Interviewer: How does a binder grip a surface where a few hydrophobic side chains lie among acidic loops and a run of arginines? That is the problem posed by our target, a 4-fold beta flower domain-containing protein.

The target sequence is: MTTLYNQQGRAIAYISDDNGSIYLYNGKPVAWLSDDNVYAYNGRYLGWIYNDWFYDRNGRPKFFTENSTGGPARPARAARPARSARTARPARSAREARPAKPARSLTWSILPDEEYFSQ

The starting minibinder, 66 residues long, is: DRYFEYSQRKYRKNLEEELKAAGKGDEAVQKALAKRDKVVAEAKAKYGGNEDLKEKMYAYIRKNLQ

Predicted starting complex, target first:
């Protein structure tokens, strides 16, 4: 798995190794990947990935991984919590039309962690 | 690891695009991509296939491509 860390260095979510689904550490499935784009299960466009930085729709970084480069200075990472058992994934709805990507910012997203996934 | 392989493929594509946008010629681009490919292969040989070593694998790649 690959862990998504927020601005405070806390592990918020992870990417499953087998299918590009994103889970919170409580086991809730919240998003999935299509190429470099991040979608909610209802098809809502959430943001995009560049060099392992996860950006919001405005081009502001929200999450980083152990492999992220080229964004803001990476915070020190806190210890990862234990993963809870995963709940069933919903069906993936049709993806909404994606707007043009804005320039990447070095200013962190203002979205709270779980609100990134519920935009 | 599907995300790792996807991530490295995208890093490689992003590097190529960035170098071309900076005006680098084909030879300079291919040299940079070859260096990246070698470092990733070395990291996988040293740390690949073991989830407990994945952080070390990422660190190796970052350190050797700075």
């Amino acid at each position: 798995m690959t862990t998504l860390y927020n601005q405070q260095g806390r592990a918020i979510a992870y990417i499953s190794d087998d299918n590009g689904s994103i889970y919170l550490y409580n086991g809730k499935p919240v998003a999935w990947l299509s190429d470099d784009n991040v979608y909610a299960y209802n098809g809502r466009y959430l943001g995009w990935i560049y060099n392992d930085w996860f950006y919001d729709r405005n081009g502001r970084p929200k999450f980083f991984t152990e492999n992220s480069t080229g964004g803001p200075a990476r915070p020190a990472r806190a210890a990862r919590p234990a993963r809870s058992a995963r709940t069933a994934r919903p069906a993936r709805s049709a993806r909404e039309a994606r707007p043009a990507k804005p320039a990447r910012s070095l200013t962190w997203s203002i979205l709270p962690d779980e609100e990134y996934f519920s935009q | 690891d599907r995300y790792f392989e996807y991530s490295q493929r995208k890093y490689r594509k992003n590097l190529e695009e960035e170098l071309k946008a900076a005006g680098k010629g084909d030879e300079a681009v291919q040299k940079a991509l070859a260096k990246r490919d070698k470092v990733v292969a070395e990291a996988k040989a040293k740390y690949g296939g073991n989830e407990d070593l994945k952080e070390k694998m990422y660190a190796y790649i970052r350190k050797n491509l700075q």

Designer: Every structure and binding effect here is a computed prediction, not an experimental finding. Each step makes swaps in the parent sequence, meaning the best design so far.

Interviewer: Which binds more tightly, R2S/R62Q or the parent sequence?

Designer: Neither; they are predicted to be about equivalent, so the parent stays. In helix 3, Q62 escapes the like charge of target R74 and keeps a backbone hydrogen bond to target E66, but loses packing, perhaps an even trade. In helix 1, S2 rests against target D17.

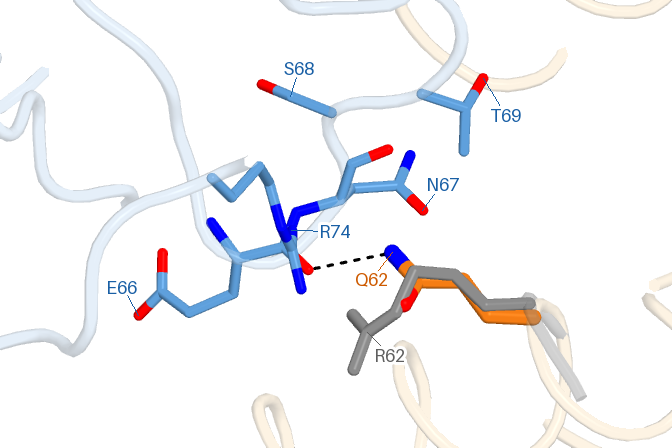
R62Q near target E66, N67 and R74, with the old side chain gray, the new one orange and target residues blue. In every panel, a dashed line is a polar contact in that particular model; the text goes by what most predictions agree on, which may be fewer bonds.

Interviewer: Imagine N14H/R62Y. How would its affinity compare?

Designer: Predicted affinity is far lower. In the parent, N14 on helix 1 packs against target Y50 and hydrogen-bonds to target N51. Larger rings may fit poorly, but the variant has no reliable placement, and neither swap can be singled out.

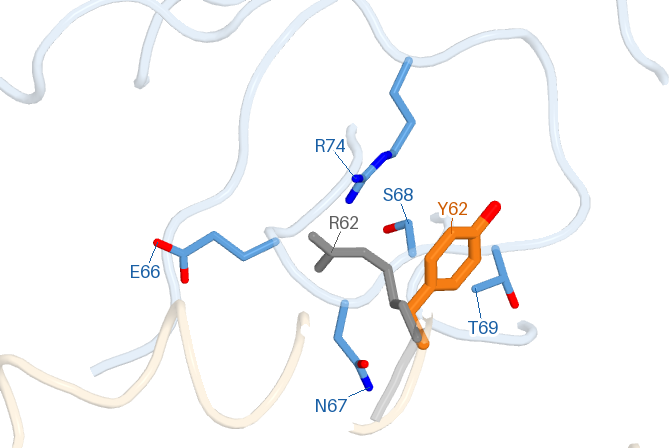
R62Y overlaid on the parent's pose, near target E66, T69 and R74.

Interviewer: Which way does binding move with Y3M/E51R?

Designer: Sharply downward in the prediction, with no dependable pose. The parent's Y3 nestles against target T2, I15 and L33 and hydrogen-bonds to target D52, while loop residue E51 bonds to the backbone of target M1. Either loss could matter.

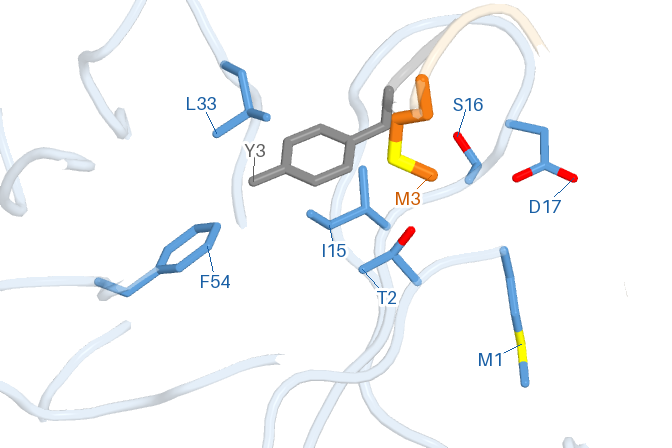
Y3M overlaid on the parent's pose, near target T2, I15 and L33.

Interviewer: Does Y58E reduce binding?

Designer: Yes, predicted binding falls greatly, and no clear pose emerges. Y58, on helix 3, hydrogen-bonds to target T2 and lies against target E66 and N67. Glutamate removes the ring and probably brings repulsion from E66.

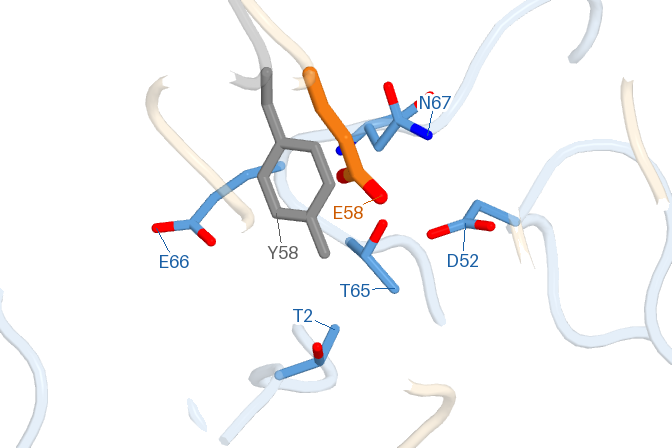
Y58E overlaid on the parent's pose, near target T2, E66 and N67.

Interviewer: Should Y6F be avoided?

Designer: No, it boosts predicted binding and is carried forward. On helix 1, tyrosine hydrogen-bonds to the backbone of target D35 and D36; phenylalanine simply packs against both. Those bonds may not repay the cost of stripping water from the hydroxyl.

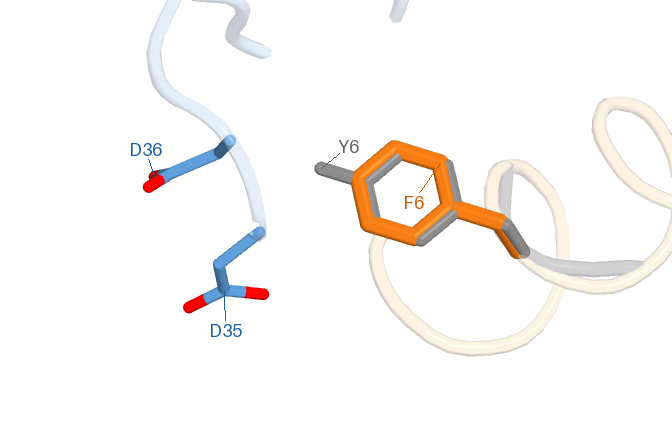
Y6F beside target D35 and D36.

Interviewer: Compare R2K/Y11Q/E55D with the parent sequence. Which binds more tightly?

Designer: The variant is predicted to, and becomes the parent. On helix 3, D55 forms salt bridges with target R77 and R80, where glutamate reaches only R77. On helix 1, Q11 keeps part of tyrosine's contacts, with target N51 and N67, and K2 trades a hydrogen bond for packing against target D18. The added bridge may help, though it isn't isolated.

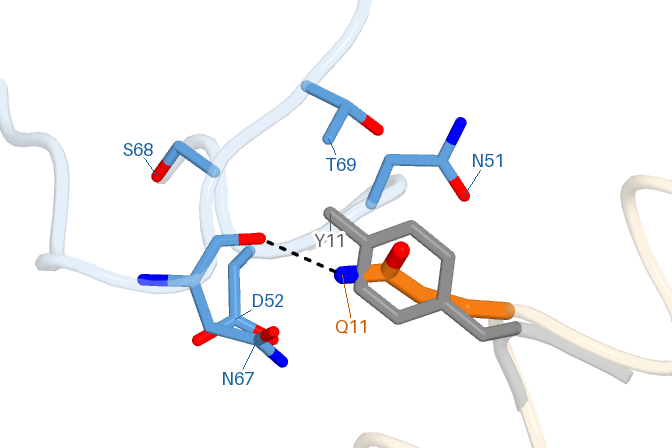
Y11Q near target N51, N67 and T69.

Interviewer: Suppose the only difference is E18Y/Y58D. What happens to affinity?

Designer: It is expected to be lower. Position 18, on helix 1, loses its hydrogen bond to target Y50. D58 still meets target E66 and N67 but lets go of target T2. Both losses may contribute.

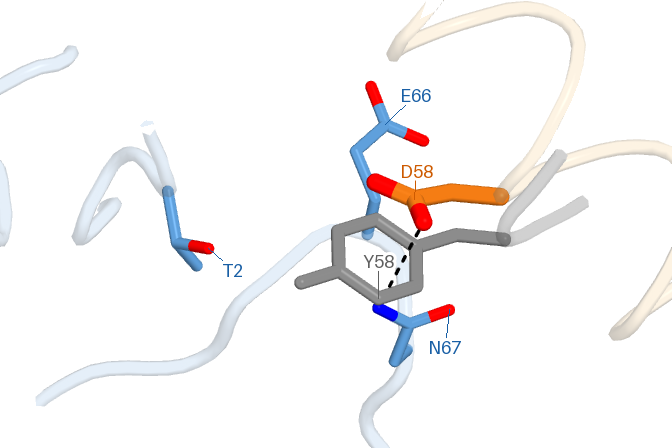
Y58D near target T2, E66 and N67.

Interviewer: What is the direction of any change with N14E/E18D/D55G?

Designer: Steeply downward for modelled binding, with no trustworthy pose. Glycine cannot bridge to target R77 and R80, and the other swaps alter the partners of target Y50 and N51, so two patches probably suffer together.

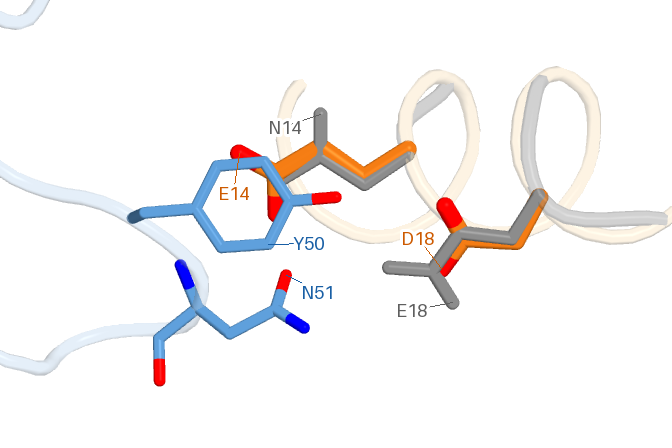
N14E and E18D overlaid on the parent's pose, beside target Y50 and N51.

Interviewer: Does K54G/Y58F/R62N weaken binding?

Designer: Yes, the predicted loss is large. Along helix 3, G54 gives up the salt bridge to target D17, F58 loses the hydrogen bond to target T2, and N62 loses the bridge to target E66. New bonds, including one to target N67, apparently don't compensate. Glycine may also loosen the helix.

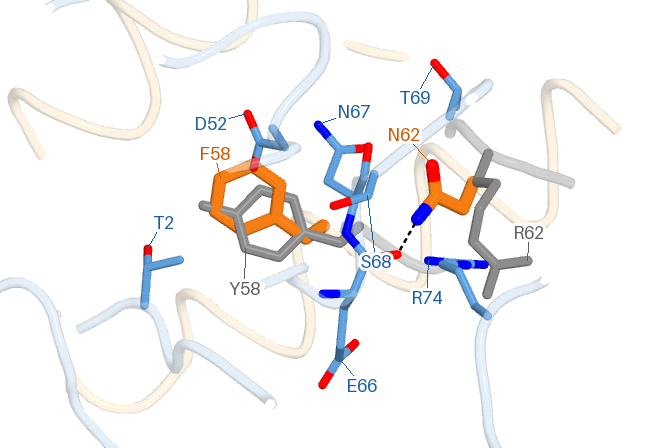
R62N and Y58F near target T2, E66, N67 and R74.

Interviewer: Is K10N/Q11L something to avoid?

Designer: Yes, computed binding drops. On helix 1, N10 exchanges a salt bridge with target D35 for a bond to the backbone of target N51. L11 still touches that asparagine, but its side chain cannot hydrogen-bond to target N67.

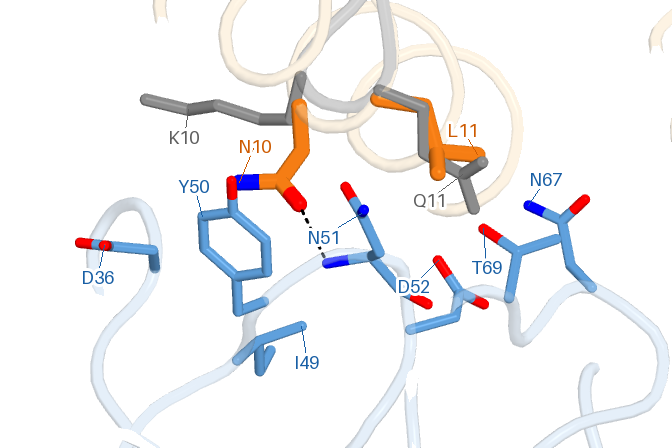
Q11L and K10N near target D36, N51 and N67.

Interviewer: Between E51D/L53D and the parent sequence, which holds tighter?

Designer: The variant, by prediction, and both loop swaps are kept. L53 has no lasting target contact, whereas D53 pairs with target R80. D51 releases target M1, but the backbones of binder D52 and K54 take over there, and binder D52 also pairs with target R83. An acidic loop seems to suit these arginines.

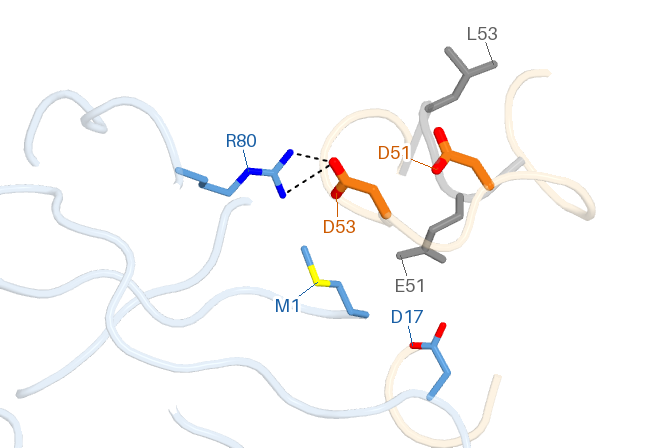
E51D and L53D near target M1, D17 and R80.

Interviewer: Picture D53P alone. How does affinity compare?

Designer: It is predicted to be lower. Proline touches target M1 and R80 but cannot form the salt bridge, and binder D52 loses its backbone bond to M1. Charge likely matters, though proline may also reshape the loop.

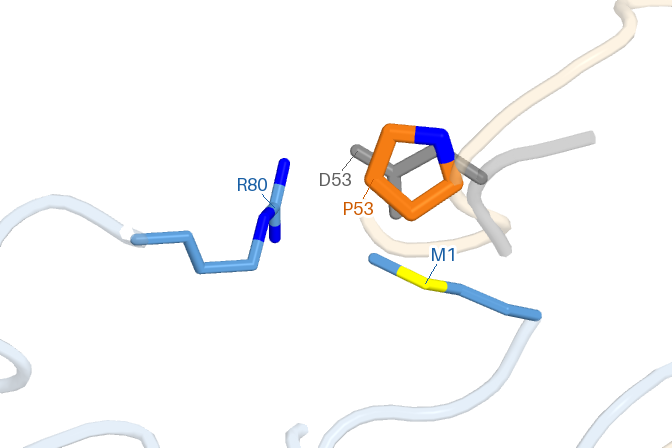
D53P beside target M1 and R80.

Interviewer: Where does S7D/Y58G/A59Q take binding?

Designer: Far downward in the prediction, without a credible pose. The parent's S7, on helix 1, hydrogen-bonds to target D52 and N67, so aspartate would set acid against acid. On helix 3, G58 lacks the ring and Q59 may crowd target E66. Their shares can't be separated.

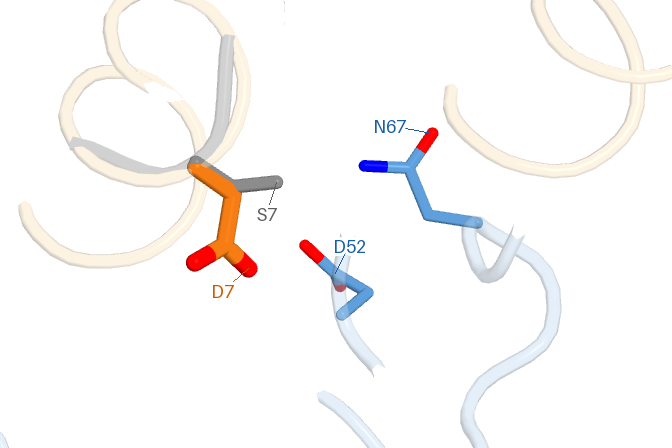
S7D overlaid on the parent's pose, beside target D52 and N67.

Interviewer: Does F6M/K54M reduce binding?

Designer: No, it increases predicted binding, and both swaps join the parent sequence. M6 packs against target D35 and D36 as phenylalanine does. M54 gives up the bridge to target D17 but packs against target M1, while binder Y3 gains contact with target F54. Better nonpolar fit is a plausible reason.

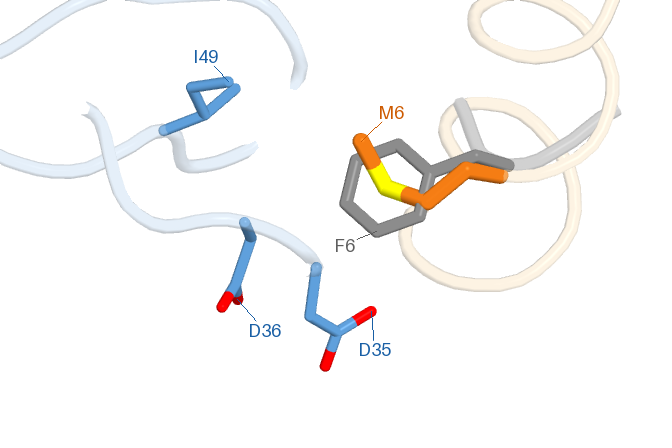
F6M near target D35, D36 and I49.

Interviewer: Should a design steer clear of S7E/D53I?

Designer: Yes, modelled binding drops severely, and the placement is uncertain. Glutamate would put a longer, negative side chain beside target D52, and isoleucine cannot keep the bridge to target R80.

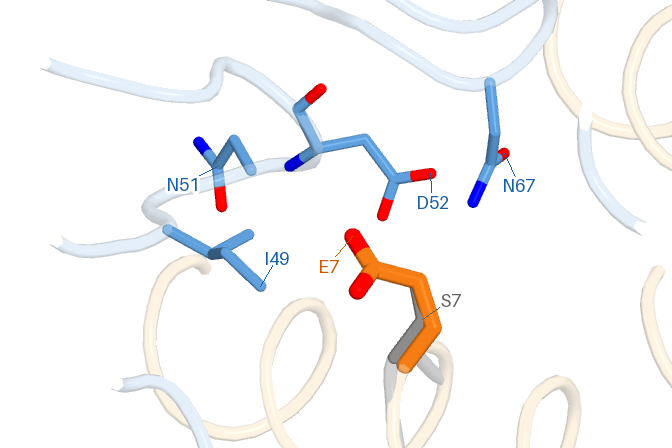
S7E overlaid on the parent's pose, near target N51, D52 and N67.

Interviewer: Which binds more tightly, Y3N/M6H/Q11H or the parent sequence?

Designer: The parent, by a wide predicted margin. N3 replaces tyrosine's packing with bonds to the target backbone, H6 only grazes target D36, and binder K10 loses its bridge to target D35. H11 gains contacts with target N67 and T69, apparently too little to compensate.

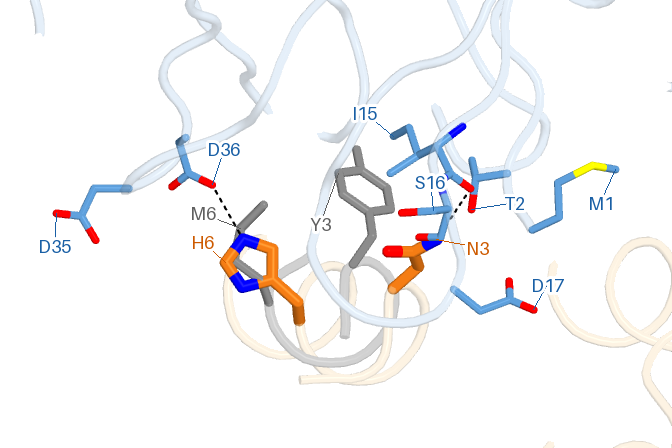
Y3N and M6H near target I15, S16, D35 and D36.

Interviewer: Imagine Y3M by itself. How would affinity compare?

Designer: Predicted affinity is far lower. Methionine only brushes target M1, T2 and D17, losing tyrosine's packing against target I15, L33 and F54 and its bond to target D52. The binder shifts position, suggesting that Y3 anchors it.

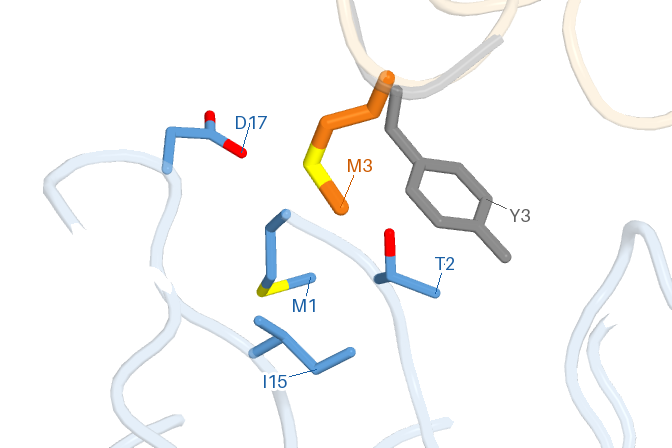
Y3M near target M1, T2, I15 and D17, with the old binder overlaid on the new pose.

Interviewer: Which design comes out best overall?

Designer: The one carrying R2K/Y6M/Y11Q/E51D/L53D/K54M/E55D. It is predicted to bind far better than the start, with a confidently modelled interface.

Its sequence is: DKYFEMSQRKQRKNLEEELKAAGKGDEAVQKALAKRDKVVAEAKAKYGGNDDDMDKMYAYIRKNLQ

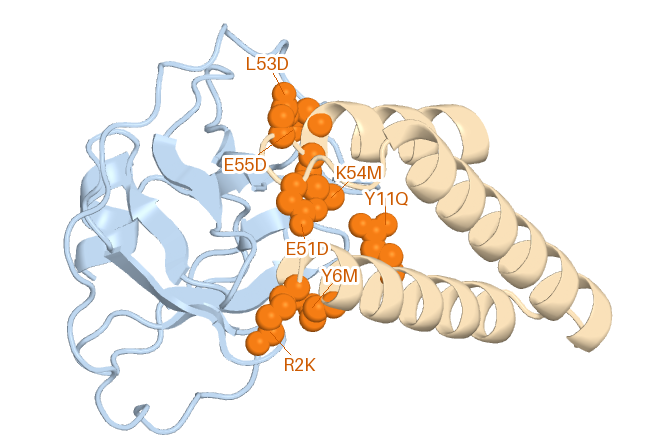
The final complex, with the target pale blue, the binder pale orange and side chains that differ from the start as orange spheres.

Interviewer: What does this target want from a binder?

Designer: The predictions favor tyrosines at binder positions 3 and 58, each combining packing with a hydrogen bond. Y3 sits on the target's hydrophobic patch, and Y58 spans target T2, E66 and N67. They also favor phenylalanine or methionine at 6, and aspartates at 52, 53 and 55 facing target R77, R80 and R83. With support only from combined swaps, they favor methionine at 54, a small polar residue at 7, a positive charge at 10, and hydrogen-bonding side chains at 11, 14 and 18.

They argue against acids at binder positions 7 and 58, glycine in helix 3, and giving up Y3 or the charge at 53. Extra hydrogen bonds alone are a poor guide: the favored designs keep their aromatic anchors and meet the target's arginines with opposite charge.